User: My target is an XRE family transcriptional regulator from Dermacoccus. The site is a mostly helical surface with adjoining loops, and the binder is an antibody Fv.

Target: MTPIVDEPCAATAGYPQRMPRPSRPQPYALSADWPHAPSSDPAGEAARLLALNLAAAIRGRSARSVEAATGIDHTVIGKILNGKTWADLATITRLENAFDCDLWPTRSQRRNG

Starting Fv: VH: QVQLVQSGAEVKKPGASVKVSCKASGYYFTLYDIHWVRQAPGQGLEWIGKIIPENGETHFNQKFEDRATLTVDRSTSTVYMELSSLRSEDTAVYYCAKADFKGFNYWGQGTTVTVSS VL: DIQMTQSPSSLSASVGDRVTITCRTSGNIDGDLAWYQQKPGKAPKLLIYNADTLADAVPSRFSGSGSGTDYTLTISSLQPEDFATYYCQHNDDDYATFGGGTKVEIK

Folding the sequences together gives this model.
């Protein structure tokens, strides 16, 4: 006897027919005025603060200089700044190491939004 | 929307000084540098210098270093460019521009400075 | 300091023509080069950054290429709104410099 593994902790027989989950909106769509307006979505607010912290870390550097420092394509960095992508853990970690600073907001910082 | 709004046209005599303002809005003012660029009539673009609004640090084209001063008022999100000891050759349109890692992506409308005897 | 030499200083072309403008630098800038378009009485508009990357809302008929000290701006099929002066620019952390400009005129 094996529970249904595709539903952790809630797996039981007789699940209703499921619709595919809609794709996650891009971060900018979770702010009324990206990146200026706080988001009520906790993930959206984290992405907005990440973008602001990244902009501060870049300040004044060229796209070529940022690519050299981070090893990350400048178009990916541009998408993060514009809220057009969700940065993954590997990308965030590489950026923090390259700039030697925290970029991902703490839980406390996100709730002040 | 990002906006840079400059002060109005100036007419000056040789030897005077001029101070042009550039008020920024629509973005986090201290996150991006402000550059100054001028263009004499019929001529190309000439970079004057930049200011880092967060701390007031400045960098200049060597040609202007002894005559140009850049300052910032963070409380009004305004930068100022002052050029002293004016000559007729300083007659130009003066632009401020916001820069990020892509380049000078937003420009003020320009301020015409005329230096004539 | 890096010096920027654009050529030609002016050119005449017809709508539909392919136009190529070059920018040569006095030292290797490793692709750290931008292109701007300027129409009379207007502020410059960013077209290309990082030598080959289109700025937002710039039509795909514009392209940039080059490396080291030699860079080009290409307009694949000139449109009436493309008659303007074009500038290359190098910007590093401490300074910026512009090329002398290339005026593209109606033939």

How do they meet?

Reply: All structures and outcomes here are computed predictions, not measurements, and real binding may differ. Numbering is sequential along each chain.

Heavy-chain Phe101 in CDR-H3 sits in a largely hydrophobic patch around target Ile58, Ile77 and Leu81. CDR-H1 covers target His36, Leu52 and Ala56, while the light chain meets target Ser62, Ala63, Arg64 and His74. Each variant is compared with the working design, the best so far.

User: What about heavy-chain Tyr28 to Trp with heavy-chain Asp100 to Ala?

Reply: Tyr28 in CDR-H1 rests on target His36 and Leu52, and Asp100 in CDR-H3 grazes target Arg61. The modelled interface deteriorates sharply, leaving no reliable pose. The larger ring may fit poorly, or the aspartate may support its loop.

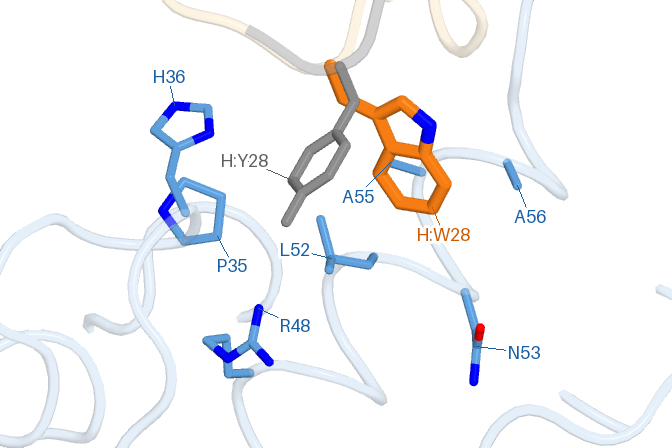
Heavy-chain Tyr28 to Trp is overlaid on the earlier pose, with the old side chain gray, the new one orange and target residues, including His36 and Leu52, blue. Here and below, any dashes link polar atoms that lie close in one sampled model; the discussion ignores those that don't recur across predictions.

User: And heavy-chain Tyr28 to Ile with heavy-chain Phe101 to Glu?

Reply: Tyr28 lies against target His36 and Leu52, while Phe101 fills the hydrophobic patch and shares a backbone hydrogen bond with target Ala63. The pair is predicted to diminish binding greatly, and the Fv cannot be placed with confidence. Burying a charge is probably costly, though either edit could contribute.

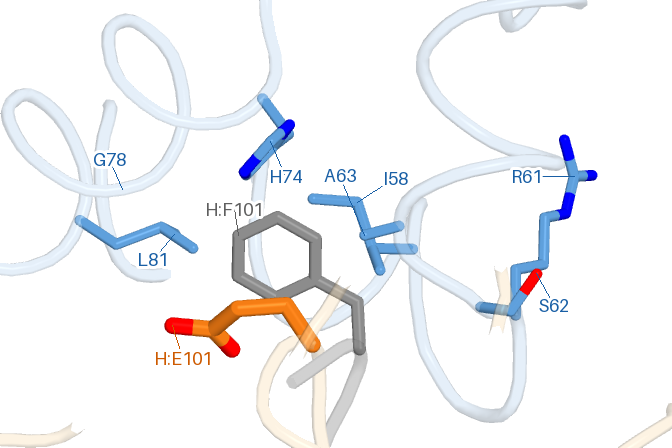
Heavy-chain Phe101 to Glu is overlaid on the earlier pose near target Ile58, Ala63 and Leu81.

User: What happens with heavy-chain Asn105 to Asp and light-chain Asn50 to Phe?

Reply: Asn105 in CDR-H3 has no lasting target contact. Asn50 in CDR-L2 touches target Ala63 and hydrogen-bonds to Arg64 and His74. The modelled interface improves, and both edits enter the working design.

Phe50 lies against target His74, Thr75 and Gly78, while Asp105 stays out of contact. Backbone hydrogen bonds to target His36, Ala63 and Arg64 disappear, but heavy-chain Tyr27, Lys50 and Glu54 reach target His36, Gly60 and Arg59, respectively. A flat ring plausibly suits the helix surface beside a glycine, although its effect is not isolated.

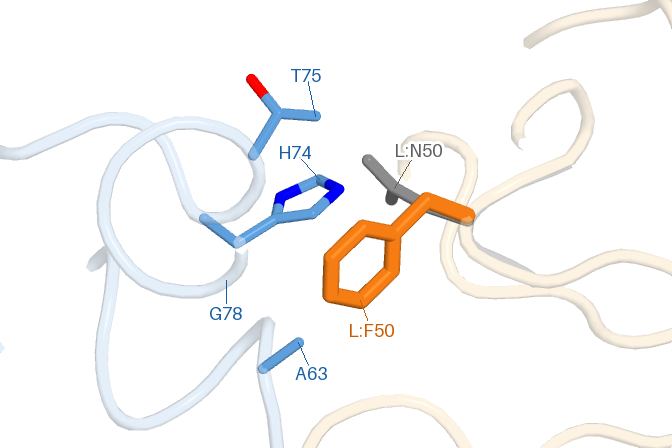
Light-chain Asn50 to Phe appears near target His74, Thr75 and Gly78, with the old binder overlaid on the new pose.

User: How about heavy-chain Tyr32 to Val?

Reply: This CDR-H1 tyrosine leans on target Ala55. The edit is predicted to be harmful. Valine makes no consistent contact, probably because it is too short.

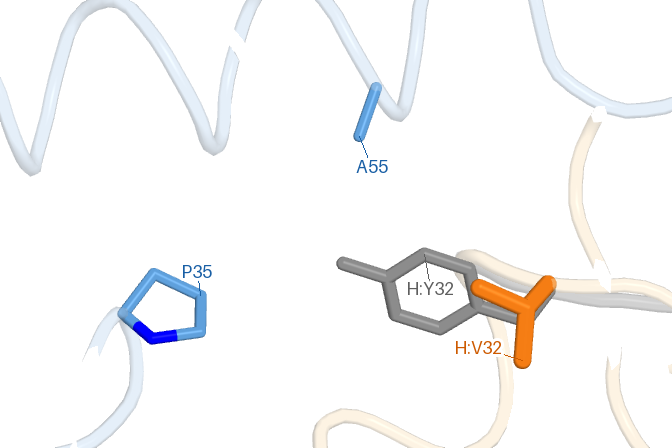
Heavy-chain Tyr32 to Val is shown with target Pro35 and Ala55.

User: And light-chain Tyr95 to Pro?

Reply: Tyr95 in CDR-L3 only brushes target Arg64. Proline is predicted to be very harmful, and no dependable pose emerges. That faint contact does not explain it, but proline may distort the loop.

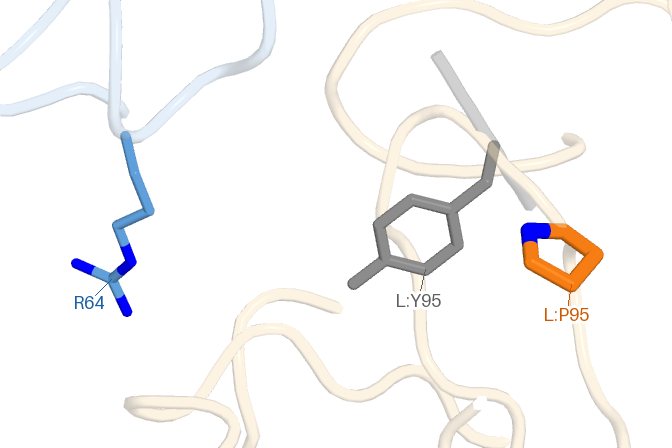
Light-chain Tyr95 to Pro is shown with target Arg64.

User: What about heavy-chain Leu31 to Ile with light-chain Asp93 to Ser?

Reply: Leu31 in CDR-H1 covers target Leu52 and Ala56. Asp93 in CDR-L3 touches target Arg61 and hydrogen-bonds to Ser62 and Ser65. The modelled interface deteriorates severely, and the pose becomes uncertain. Serine may not sustain those bonds, or isoleucine's branching near the backbone may spoil the fit.

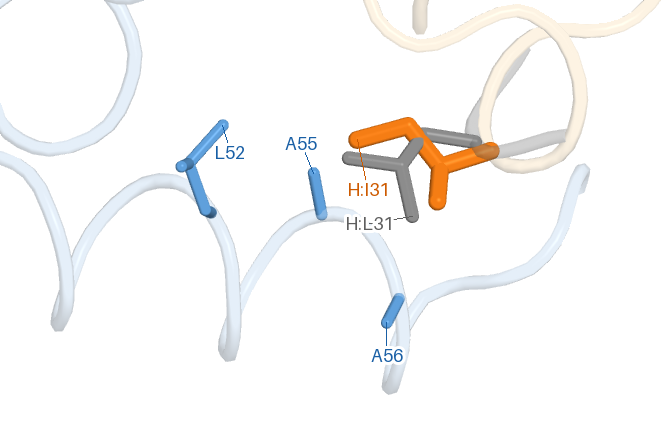
Heavy-chain Leu31 to Ile is overlaid on the earlier pose near target Leu52, Ala55 and Ala56.

User: What does heavy-chain Phe101 to Glu do alone?

Reply: The ring's neighbours include target Ile58, Ala63, Val66, Ile77 and Leu81. The edit is predicted to diminish binding greatly. Glutamate retains only target Gly78 and Leu81 and adds a hydrogen bond to Asn82. Light-chain Tyr49 loses its bond to target Asn82, and light-chain Asp92 its salt bridge to target Arg64. A polar contact apparently cannot replace the hydrophobic burial.

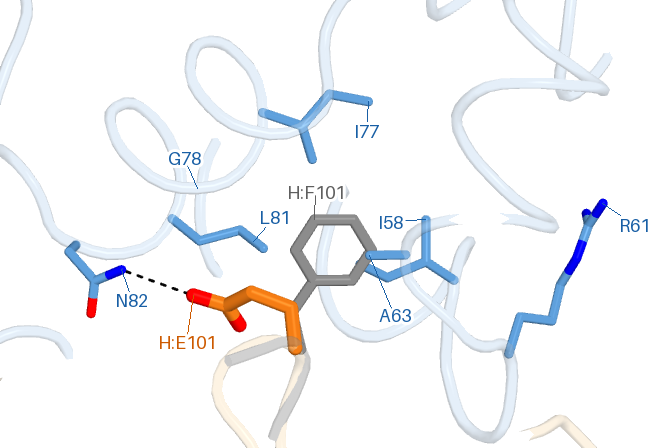
Heavy-chain Phe101 to Glu is shown among target Ile58, Ile77, Leu81 and Asn82.

User: And light-chain Ile29 to Trp with light-chain Asp93 to Leu?

Reply: Ile29 in CDR-L1 skims target Arg64, and Asp93 bonds to target Ser62 and Ser65. This variant is predicted to be very harmful and has no trustworthy pose. Leucine's side chain cannot form hydrogen bonds, and tryptophan may crowd CDR-L1, so either could be responsible.

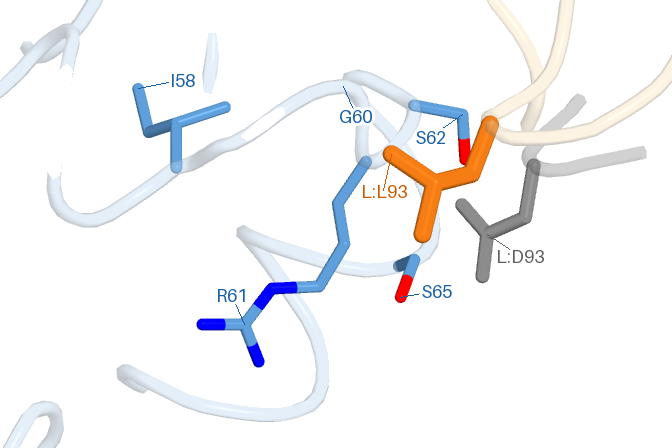
Light-chain Asp93 to Leu is overlaid on the earlier pose near target Arg61, Ser62 and Ser65.

User: How about light-chain Gly31 to Leu with light-chain Tyr95 to Trp?

Reply: Gly31 in CDR-L1 just reaches target His74, as Tyr95 does target Arg64. The modelled interface deteriorates sharply. Neither new residue holds a contact, and the pose shifts, costing heavy-chain contacts with target His36, Arg48 and Gly60. Added bulk may disturb how the loops seat the Fv.

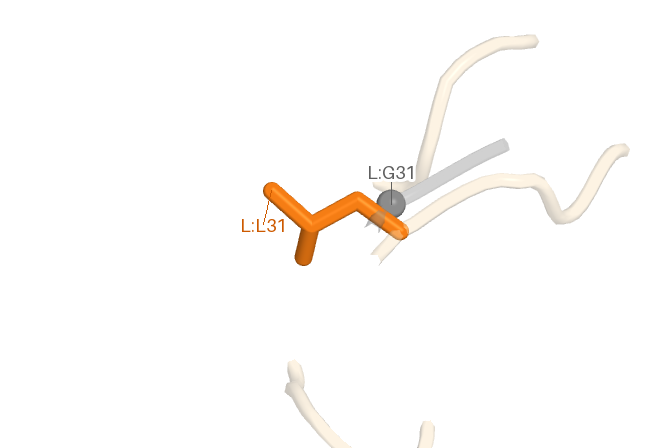
Light-chain Gly31 to Leu appears with the old binder overlaid on the new pose and no target residue close enough to draw.

User: And light-chain Tyr49 to Asn?

Reply: This framework tyrosine hydrogen-bonds to target Asn82. Replacing it is predicted to diminish binding greatly, with no reliable placement of the Fv. Asparagine probably lacks the reach, and the ring may also support neighbouring loops.

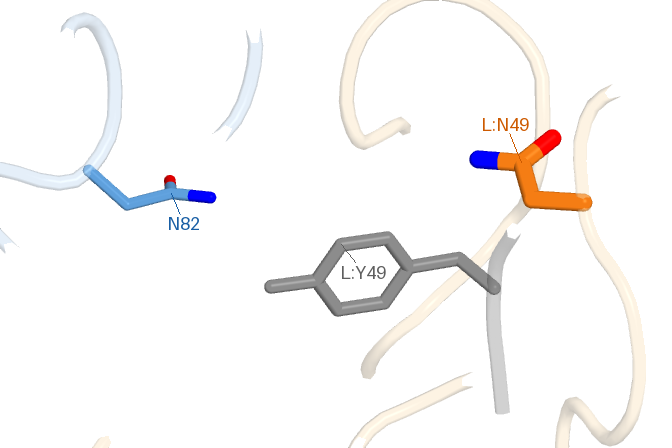
Light-chain Tyr49 to Asn is shown with target Asn82.

User: What about heavy-chain Lys102 to Met?

Reply: Lys102 in CDR-H3 touches and hydrogen-bonds to target Asn82. The edit is predicted to boost binding and joins the working design. Methionine gives up the bond but lies against target Gly78, Leu81 and Asn82. Its flexible, uncharged side chain likely suits the rim of the hydrophobic patch.

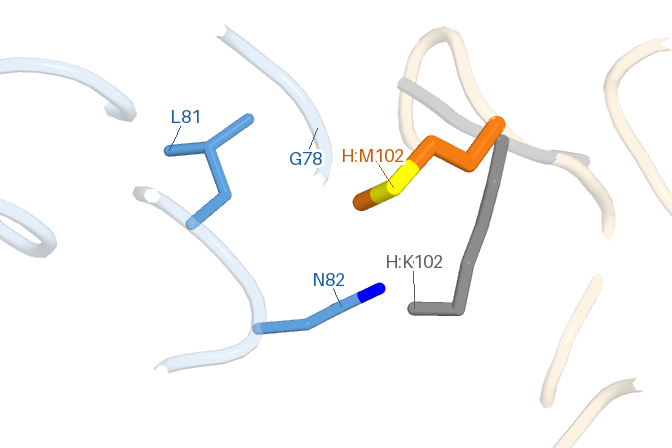
Heavy-chain Lys102 to Met is shown with target Gly78, Leu81 and Asn82.

User: And light-chain Ile29 to Gln?

Reply: Ile29 has only a glancing contact with target Arg64. The edit is predicted to be harmless but brings no gain, so it is not kept. Glutamine grazes the same arginine, while light-chain Asn28 loses its backbone hydrogen bond to it. Neither side chain seems to contribute much directly.

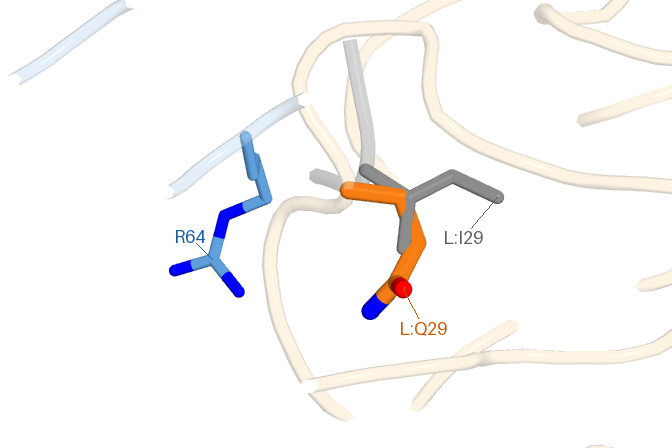
Light-chain Ile29 to Gln is shown with target Arg64.

User: What happens with heavy-chain Phe101 to Ala?

Reply: The ring nestles among target Ile58, Ser62, Ala63, Val66, Ile77 and Leu81. The modelled interface deteriorates. Alanine reaches only target Ala63, presumably leaving the patch unfilled. Glutamate's larger setback on an earlier working design suggests that charge adds a further cost.

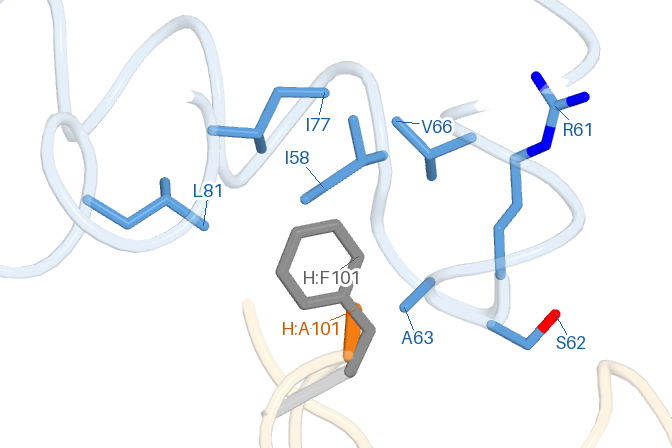
Heavy-chain Phe101 to Ala is shown among target Ile58, Ala63, Val66, Ile77 and Leu81.

User: How about heavy-chain Leu31 to Gln with light-chain Asp92 to Tyr?

Reply: Leu31 rests on target Leu52 and Ala56. Asp92 in CDR-L3 hydrogen-bonds to target Ser62 and forms a salt bridge with Arg64. Together the edits are predicted to be very harmful, leaving the pose unresolved. A polar amide on a nonpolar surface, or a bulky ring replacing the acid, could explain it.

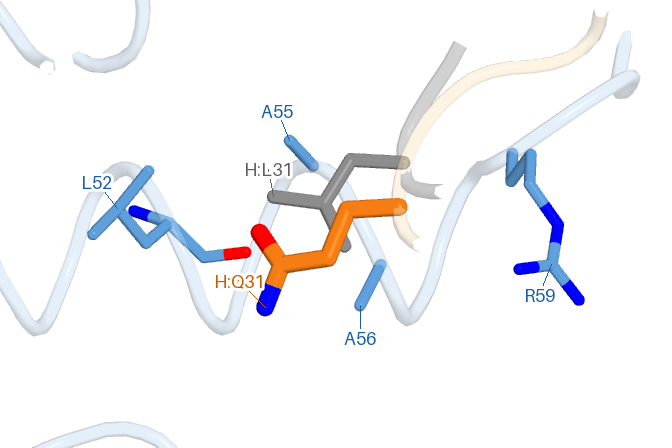
Heavy-chain Leu31 to Gln is shown with target Leu52, Ala56 and Arg59.

User: And heavy-chain Glu57 to Lys with light-chain Asn91 to Arg?

Reply: Glu57 in CDR-H2 has no persistent target contact, and Asn91 in CDR-L3 brushes target Ser62. The pair is predicted to be helpful, and the working design takes both. Lys57 remains out of contact, and Arg91 only brushes the same serine. Heavy-chain Asp33 loses a hydrogen bond to target Gly60, and light-chain Asp92 its salt bridge to target Arg64. The contacts do not explain the gain.

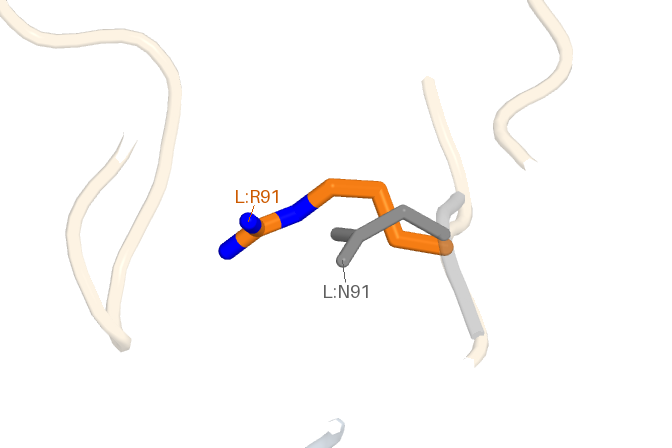
Light-chain Asn91 to Arg is shown with no target residue near enough to draw.

User: What about heavy-chain Leu31 to Tyr with light-chain Asp30 to Arg?

Reply: Leu31 covers target Leu52 and Ala56, and Asp30 in CDR-L1 forms a salt bridge with target Arg64. The modelled interface holds about level, so the working design stays. Tyr31 covers the same residues, and Arg30 pairs with target Glu67. Among other shifts, light-chain Asp92 regains its bridge to target Arg64, while heavy-chain Tyr28 loses a hydrogen bond to target Arg48. Gains and losses may cancel.

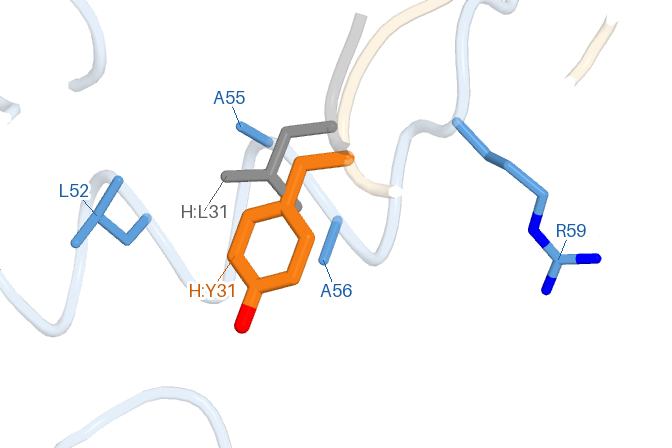
Heavy-chain Leu31 to Tyr is shown with target Leu52, Ala56 and Arg59.

User: And heavy-chain Tyr32 to Phe with light-chain Phe50 to Val?

Reply: Tyr32 sits on target Ala55, and Phe50 on target His74 and Thr75. This variant is predicted to diminish binding. Phe32 scarcely reaches target Ala55, and Val50 keeps target His74 but trades Thr75 for Arg64. Several heavy-chain contacts revert to the starting pattern. The light-chain ring may help hold the newer pose, though the missing tyrosine hydroxyl could also matter.

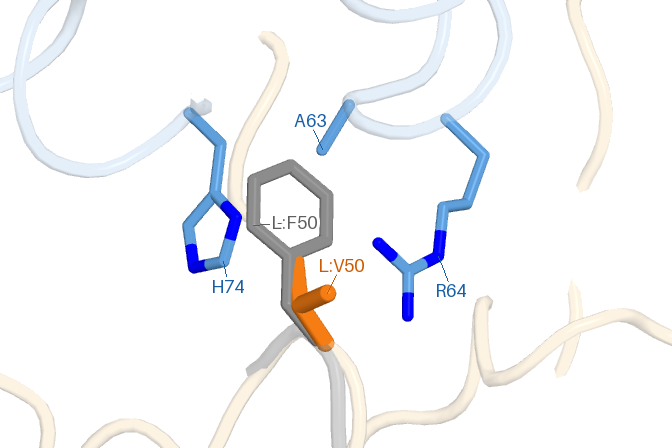
Light-chain Phe50 to Val appears near target Ala63, Arg64 and His74, with the old binder overlaid on the new pose.

User: Which design is best overall?

Reply: It carries heavy-chain Glu57 to Lys, Lys102 to Met and Asn105 to Asp, plus light-chain Asn50 to Phe and Asn91 to Arg. Its modelled interface improves greatly on the start and is confidently predicted.

Final Fv: VH: QVQLVQSGAEVKKPGASVKVSCKASGYYFTLYDIHWVRQAPGQGLEWIGKIIPENGKTHFNQKFEDRATLTVDRSTSTVYMELSSLRSEDTAVYYCAKADFMGFDYWGQGTTVTVSS VL: DIQMTQSPSSLSASVGDRVTITCRTSGNIDGDLAWYQQKPGKAPKLLIYFADTLADAVPSRFSGSGSGTDYTLTISSLQPEDFATYYCQHRDDDYATFGGGTKVEIK

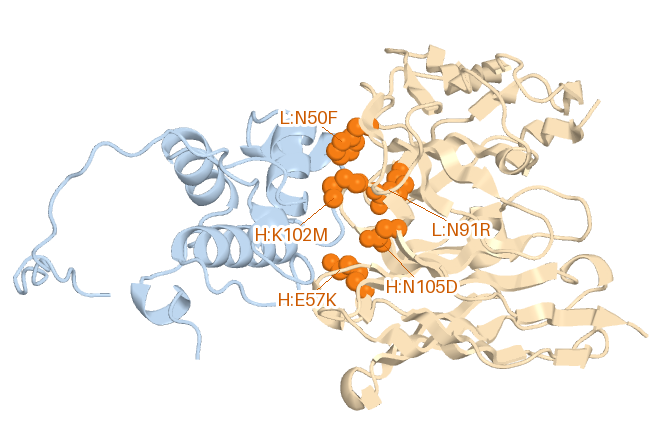
The final complex shows the target in pale blue, the binder in pale orange and side chains that differ from the start as orange spheres.

User: What does this target want from a binder?

Reply: The predictions favor a large hydrophobic side chain at heavy-chain 101, filling the patch around target Ile58, Val66, Ile77 and Leu81, with heavy-chain Met102 at its rim. They favor heavy-chain Tyr32 against target Ala55 and light-chain Tyr49 reaching target Asn82.

Paired edits give less certain support for light-chain Phe50 beside target His74, heavy-chain Tyr28 on target Leu52, and leucine or tyrosine at heavy-chain 31. The same goes for light-chain Asp92 and Asp93 as hydrogen-bond partners around target Ser62 and Ser65.

The predictions argue against an acidic or tiny residue at heavy-chain 101, short replacements for heavy-chain Tyr32 or light-chain Tyr49, and proline at light-chain 95. Adding bulk at light-chain 31 and 95 together is also disfavored, even though both make little direct contact with the target.